Reshaping a nanobody against a PucR helix-turn-helix protein

The starting design is a 115-residue nanobody that sits against a helical surface of the PucR C-terminal helix-turn-helix domain-containing protein from Selenomonas ruminantium. Every structure and binding outcome described here is computed, not measured.

Target sequence: MSLGRFHHPENGITCYEDLGVLKLLSHIRIEELDDFVQETLGPLVAYDDANKTDYLRTLEIYFQENESLPKAAERMFIHANTLRNRLKKIQDVLGVDLNRADRRVRFYVACQALRIIQHP

Starting nanobody: QVQLQESGGGLVQPGGSLRLSCAASGSSIDGYMNGWYRQPPGKQREWVATINRGGGTNYADSVKGRFAISRDNAKNTVYLQMNDLKPEDTAVYYCNAIKRGATSWGQGTQVTVSS

Predicted complex (target, then binder):
Amino acid sequence: MSLGRFHHPENGITCYEDLGVLKLLSHIRIEELDDFVQETLGPLVAYDDANKTDYLRTLEIYFQENESLPKAAERMFIHANTLRNRLKKIQDVLGVDLNRADRRVRFYVACQALRIIQHP
Amino acid sequence: QVQLQESGGGLVQPGGSLRLSCAASGSSIDGYMNGWYRQPPGKQREWVATINRGGGTNYADSVKGRFAISRDNAKNTVYLQMNDLKPEDTAVYYCNAIKRGATSWGQGTQVTVSS
């Protein structure tokens, strides 16, 4: 798997933590990554598909901006209050409290795993 | 590709029970996450229950303790047992199957809870 395919200009090529997580995940069988992603993000993926929303992308940007509401909202060209409401909806859909650090890490890793799975 | 068809909906009185079935064809549901969603009149489709590949279940708070999702891989079918039904449970119920981030949906079955 090529790490170069997962670089994004808005996230910066110099994000060492993203490269390390992607390298670790690249050694895992795709079936196991898929199980993890399905268990973690499946309800949100299905919600977006059914309702034509982009909440999964919202969550990805939030993590890419180090969970900074102001920075993520700026990047998305929306008010911080709008982003806060989207994150509340995301938590409701996933049945999770993203204020817990162990949950944030799980969902961050799931977003990275999804990027790997979606690469054919 | 998996194709899904819901059945078992209908009109039921408050406090009643229904069992929905979601028959899969074209592919085995083994290895999929399955879910039930519902769309109340005039509202967006909302999550109800999920059963993961390993059989673990999770439920929306509004249905926890009243609804039970299950799967029978031999019959290629997912079920939703709905007990103690309330008028707010009135909706079109959809099942889905998720694999590798892709979602397949059924066409839906109407559940109406009315006196």

Residues are numbered sequentially along each chain, not by an antibody scheme. In the nanobody's loops, Met33 of CDR1 rests against target Gln38 and Glu39, and Arg53 of CDR2 forms a salt bridge with target Asp35. In CDR3, Ile98 covers target Gly42, while Arg100 lies against target Asp34 and hydrogen-bonds to it through the backbone. Framework residues Tyr37, Gln44, Arg45 and Trp105 meet the target between Pro43 and Asn51. Each mutant is built on, and compared with, the current lead, initially this design.

The first mutant, p.Thr50Leu + p.Asn52Ser in CDR2, leaves predicted binding essentially unchanged. Leu50 settles against target Pro43 and Ser52 against target Glu39, where the original residues only graze them. The closer fit brings no evident benefit, and the pair is not kept.

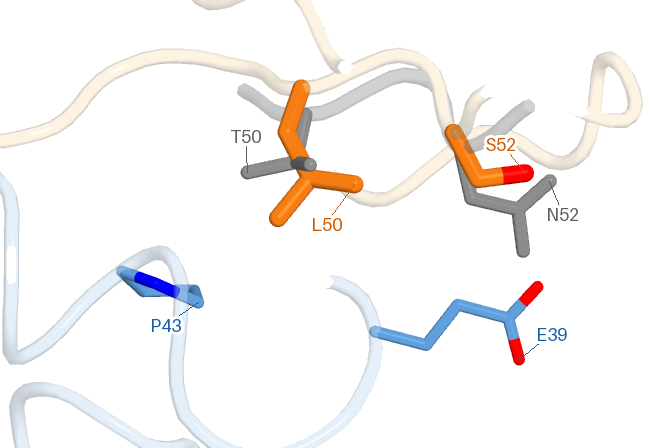
Substitutions p.Thr50Leu + p.Asn52Ser beside target Glu39 and Pro43, with old side chains gray, new ones orange and target residues blue. Each close-up shows one of several predicted models, with close polar atoms joined by dashes; only those that persist from model to model count as bonds in the text.

With p.Arg53Leu + p.Asn96Lys + p.Thr103His, predicted binding is sharply reduced. Leucine cannot reproduce the salt bridge to target Asp35, and the two CDR3 substitutions add bulk near target Ala46. Either could matter, but the mutant cannot be placed reliably on the target.

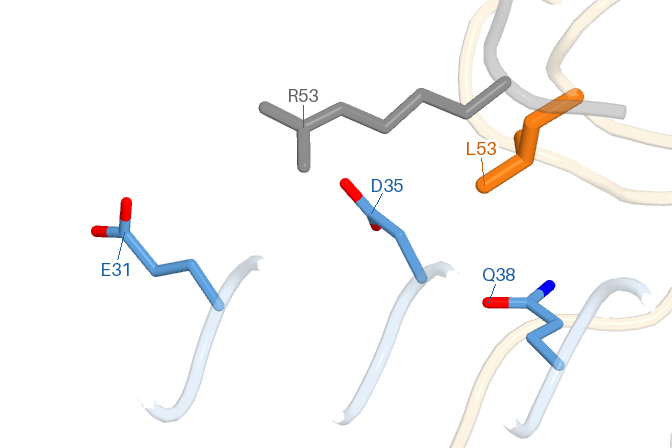
Substitution p.Arg53Leu with target Glu31, Asp35 and Gln38.

Predicted binding stays about level for p.Gly31Leu + p.Thr103Ser. Leu31 in CDR1 only brushes target Gln38, and Ser103 remains as peripheral as the threonine. Nanobody Tyr37 loses its hydrogen bond to the backbone of target Pro43, without a clear net cost. The current lead stays.

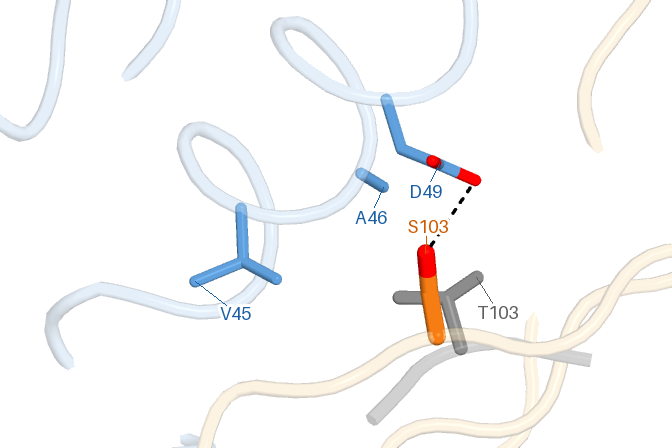
Substitution p.Thr103Ser with target Val45, Ala46 and Asp49.

The mutant p.Tyr32Asp + p.Thr50Asn + p.Arg53Val is predicted to destabilize the complex. It removes the arginine that pairs with target Asp35 and adds an acid to CDR1, plausibly a poor match for this acidic helix. Its new contacts are too uncertain to interpret.

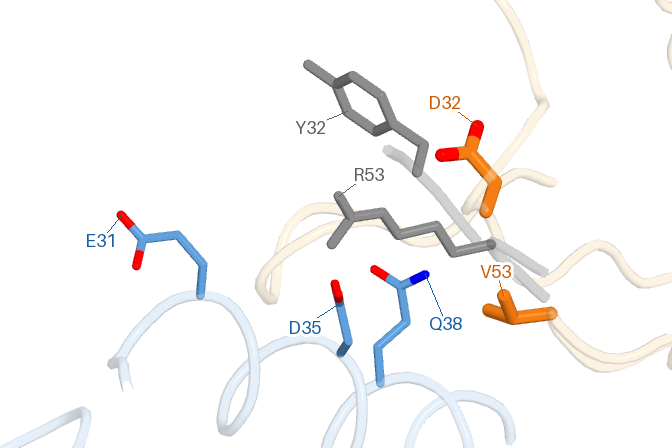
Substitutions p.Tyr32Asp + p.Arg53Val with target Glu31, Asp35 and Gln38.

For p.Arg53Glu + p.Ile98Arg, predicted binding is reduced. No dependable pose emerges, but Glu53 may repel target Asp35, and a long, charged Arg98 may fit badly where isoleucine lies over target Gly42.

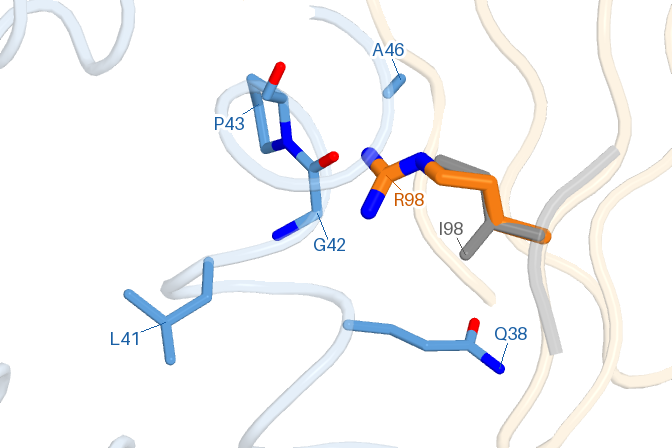
Substitution p.Ile98Arg, laid onto the earlier design's pose, with target Gln38, Gly42 and Ala46.

Combining p.Thr50Ala + p.Asn52Gly + p.Arg100Glu is predicted to destabilize the complex severely. Two CDR2 side chains shrink, and an acid replaces the arginine beside target Asp34. Repulsion is a reasonable guess, though there is no trustworthy pose to support it.

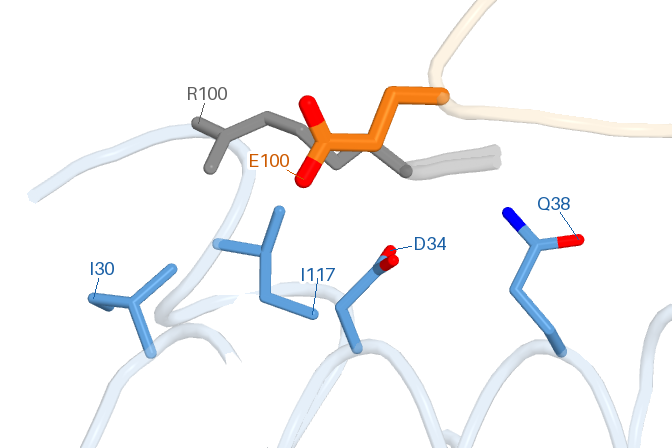
Substitution p.Arg100Glu with target Ile30, Asp34, Gln38 and Ile117.

With p.Asn58Lys + p.Ile98Met + p.Gly101Leu, predicted binding is improved. Flexible Met98 keeps the contact with target Gly42 and extends to Gln38, Val45 and Ala46. Leu101 reaches target Leu114, a hydrophobic contact glycine cannot supply, while Lys58 only skims target Glu39. Nanobody residues 98 to 101 now make backbone hydrogen bonds to target Gln38, although Tyr37 loses its bond to target Pro43. A better-seated CDR3 is the likely explanation, and all three substitutions enter the current lead.

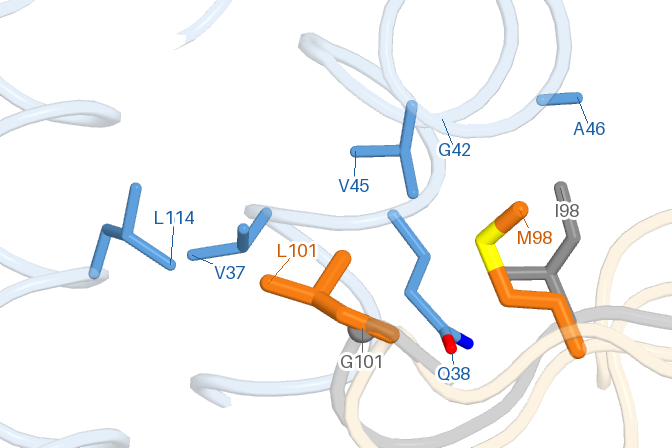
Substitutions p.Ile98Met + p.Gly101Leu with target Gln38, Gly42, Val45, Ala46 and Leu114.

Predicted binding is reduced by p.Asn52Asp + p.Arg100Lys + p.Leu101Val. Asp52 puts a negative charge beside target Glu39. Lys100 holds on to target Asp34 but lets go of Ile30 and Gln38, and the shorter Val101 meets target Val45 instead of Leu114. Nanobody positions 98 and 101 also lose their backbone bonds to target Gln38, so both repulsion and a looser loop may contribute.

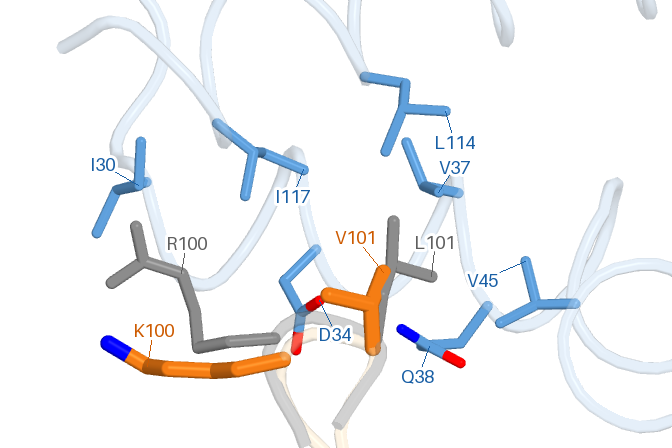
Substitutions p.Arg100Lys + p.Leu101Val with target Ile30, Asp34, Gln38, Val45 and Leu114.

The pair p.Arg53Tyr + p.Lys99Gln greatly reduces predicted binding. Tyr53 lies against target Glu31, Asp34 and Asp35, but its neutral ring cannot form a salt bridge. Gln99 loses the backbone bond to target Gln38. Broader contact apparently does not make up for these polar interactions.

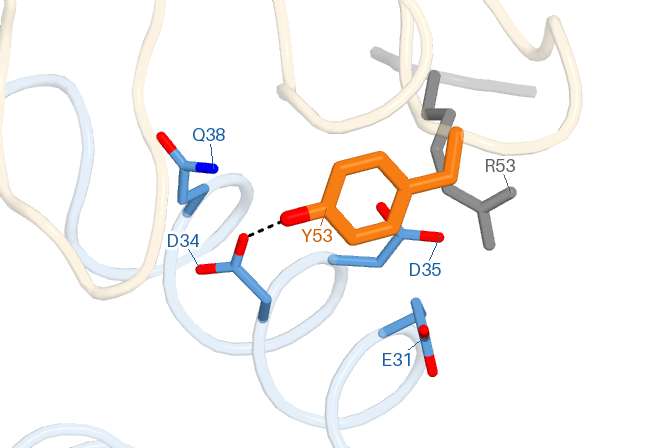
Substitution p.Arg53Tyr with target Glu31, Asp34, Asp35 and Gln38.

The mutant p.Arg53Ser + p.Leu101Arg + p.Thr103Ser is predicted to destabilize the complex strongly. Arg101 stretches across target Val45, Leu114 and Gln118, and Ser103 gains a hydrogen bond to target Asp49. These gains seem outweighed by losing the salt bridge to target Asp35 and the backbone bonds from nanobody positions 98, 99 and 101 to target Gln38.

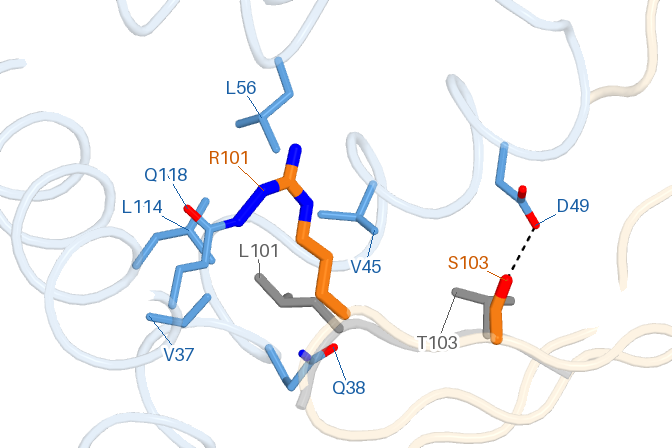
Substitutions p.Leu101Arg + p.Thr103Ser with target Val45, Asp49, Leu114 and Gln118.

For p.Arg100Met + p.Leu101Asp, predicted binding is greatly reduced. Both positions give up their former contacts and merely graze target Ile117 and Gln118, while nanobody Met98 pulls away from target Gln38 and Val45. A carboxylate probably suits leucine's hydrophobic site poorly, which may help dislodge the loop.

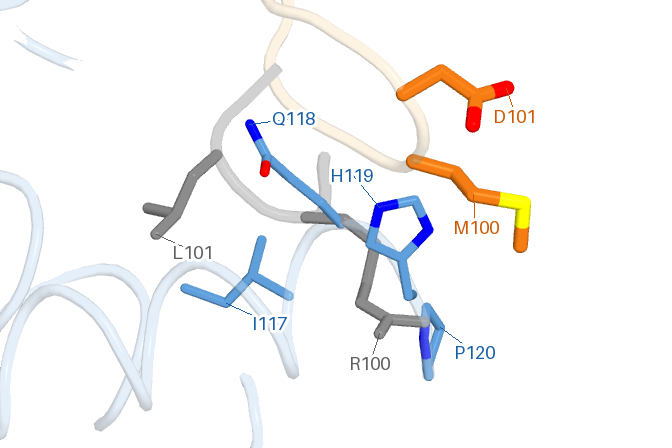
Substitutions p.Arg100Met + p.Leu101Asp, with the old binder laid onto the new pose, near target Ile117 and Gln118.

Introducing p.Arg100Ala + p.Leu101Phe reduces predicted binding. Phe101 finds hydrophobic partners in target Leu114 and Ile117, and nanobody Met33 picks up target Glu39. However, Ala100 hardly reaches the target, and the CDR3 backbone bonds to target Gln38 disappear. Hydrophobic contact at the loop tip seems insufficient by itself.

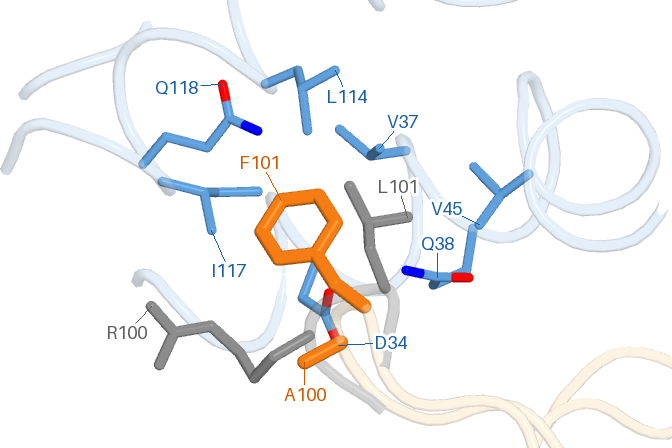
Substitutions p.Arg100Ala + p.Leu101Phe with target Asp34, Gln38, Leu114 and Ile117.

Together, p.Asn52Trp + p.Arg100Ile are predicted to destabilize the complex. Trp52 stays against target Glu39 and adds a hydrogen bond to the backbone of target Gln38. Ile100 retains target Asp34 but not Ile30, and nanobody residues 98 to 101 lose their backbone bonds to target Gln38. The CDR2 gain appears too small to cover the CDR3 loss.

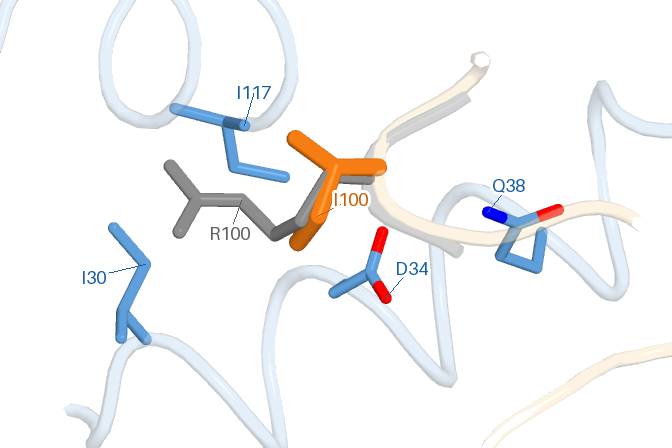
Substitution p.Arg100Ile with target Ile30, Asp34, Gln38 and Ile117.

Predicted binding is steeply reduced with p.Met33Ile + p.Lys99Thr + p.Leu101Phe. Ile33 preserves the contact with target Gln38, but nanobody positions 98, 99 and 101 lose their backbone bonds to it, and Arg100 loses its bond to target Asp34. Phe101 now has no lasting partner, suggesting that its placement depends on the surrounding sequence.

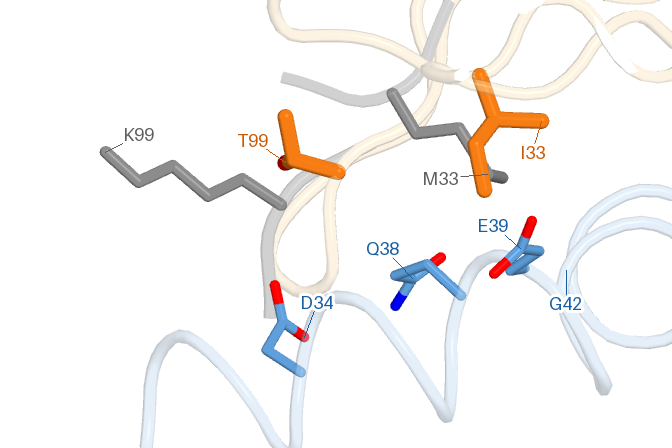
Substitutions p.Met33Ile + p.Lys99Thr with target Asp34, Gln38, Glu39 and Gly42.

With p.Arg53Ala + p.Arg100Gly, predicted binding is reduced. Ala53 no longer reaches target Asp35. Gly100 keeps a backbone bond to target Gln38 but loses Ile30 and Asp34, and nanobody Lys99 and Leu101 lose their own bonds to that glutamine. The Arg100 side chain may therefore help position its neighbors.

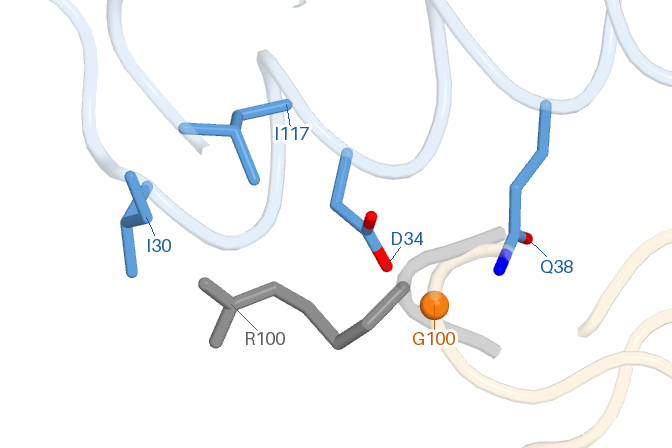
Substitution p.Arg100Gly with target Ile30, Asp34, Gln38 and Ile117.

The pair p.Gly56Arg + p.Thr103Asn is predicted to stabilize the complex. Where glycine offers no steady contact, Arg56 in CDR2 lies against target Glu39 and forms a salt bridge, and nanobody Lys58 gains a hydrogen bond to that glutamate's backbone. Asn103 sits more closely against target Asp49 than threonine does. Either site could account for the gain, and this mutant becomes the current lead.

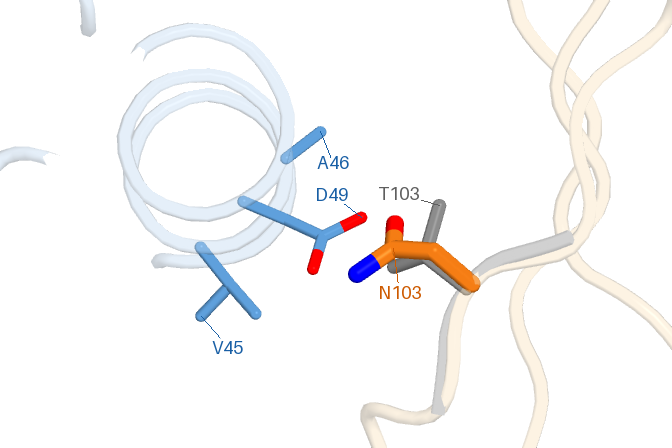
Substitution p.Thr103Asn with target Val45, Ala46 and Asp49.

For p.Asn34Leu + p.Asn52Ser + p.Arg56Leu, predicted binding is improved. Leu56 gives up the salt bridge but still covers target Glu39, and Ser52 turns a glancing contact with that residue into packing and a hydrogen bond. Leu34 in CDR1, like the asparagine, makes no steady target contact. Nanobody Arg53 keeps its salt bridge but loses packing against target Asp35, and Lys58 comes near the like-charged target Arg106. These mixed changes do not fully explain the improvement. All three substitutions pass into the current lead.

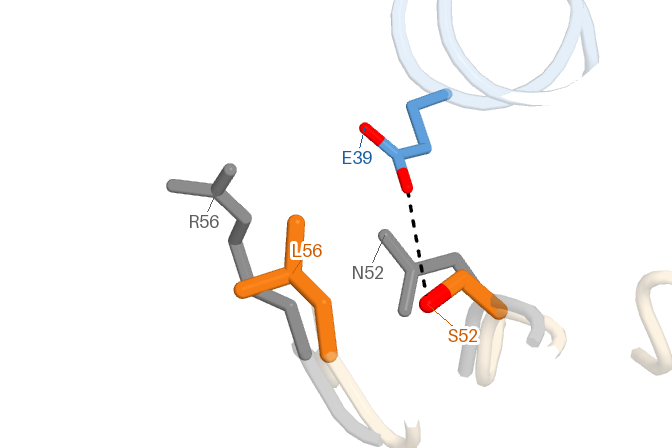
Substitutions p.Asn52Ser + p.Arg56Leu with target Glu39.

Combining p.Ser52Lys + p.Arg100Tyr + p.Asn103Trp sharply reduces predicted binding. Large side chains replace small ones beside target Glu39 and Asp49, and a rigid ring replaces the arginine along target Ile30 and Asp34. Crowding is possible, but the pose is too uncertain to tell.

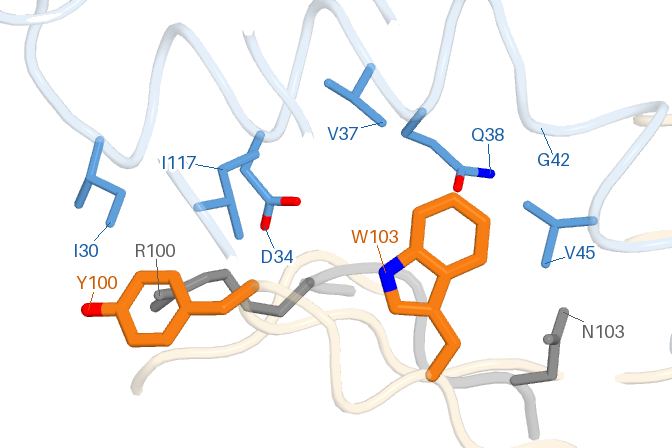
Substitutions p.Arg100Tyr + p.Asn103Trp with target Ile30, Asp34, Gln38 and Val45.

The mutant p.Ser52Asp + p.Arg53Lys + p.Leu101Ile is predicted to destabilize the complex severely. Lys53 preserves the salt bridge to target Asp35, and Lys58 is no longer close to target Arg106, but Asp52 trades a hydrogen bond for a like charge beside target Glu39. In the current lead, Leu101 nestles among target Val37, Gln38, Val45 and Leu114; Ile101 meets target Leu114 and Gln118 and loses the backbone bond to Gln38. Repulsion and isoleucine's different branching may both contribute.

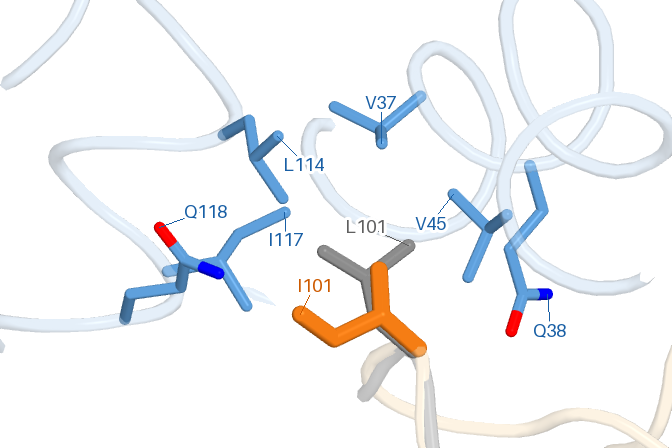
Substitution p.Leu101Ile with target Val37, Gln38, Val45, Leu114 and Gln118.

The best design overall carries p.Asn34Leu + p.Asn52Ser + p.Gly56Leu + p.Asn58Lys + p.Ile98Met + p.Gly101Leu + p.Thr103Asn. Its predicted binding is greatly improved over the start, and its interface is modelled with confidence.

Final nanobody: QVQLQESGGGLVQPGGSLRLSCAASGSSIDGYMLGWYRQPPGKQREWVATISRGGLTKYADSVKGRFAISRDNAKNTVYLQMNDLKPEDTAVYYCNAMKRLANSWGQGTQVTVSS

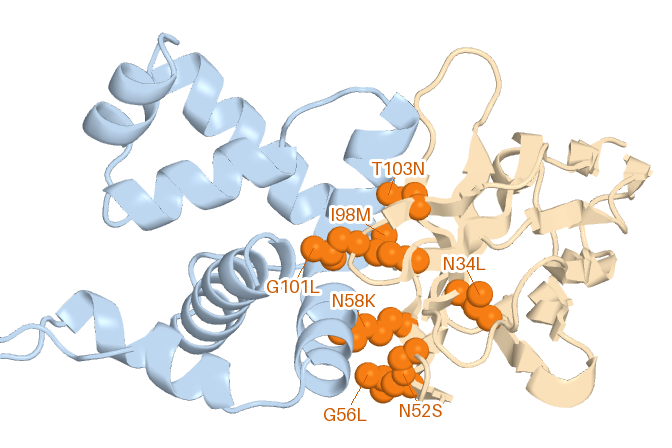
The whole final complex, with the target pale blue, the nanobody pale orange and side chains that differ from the start as orange spheres.

Because every mutant combines substitutions, preferences at individual positions remain inferences. The predictions favor a CDR3 whose backbone hydrogen-bonds to target Gln38, with a flexible hydrophobic methionine at 98 over target Gly42, Val45 and Ala46, arginine at 100 along target Ile30 and Asp34, and leucine at 101 among target Val37, Val45 and Leu114. In CDR2, they favor Arg53 paired with target Asp35, and a small polar Ser52, a nonpolar Leu56 and a hydrogen-bonding Lys58 around target Glu39. Nanobody Asn103 and the unaltered framework, including aromatic Tyr37, Trp47 and Trp105, cover the target from Pro43 to Asn51.

The predictions disfavor mutants that bring acidic side chains to the acidic helix or replace nanobody Arg53, Arg100 or Leu101, even with similar residues. They also weigh against new side-chain contacts that come at the expense of the CDR3 backbone's hold on target Gln38.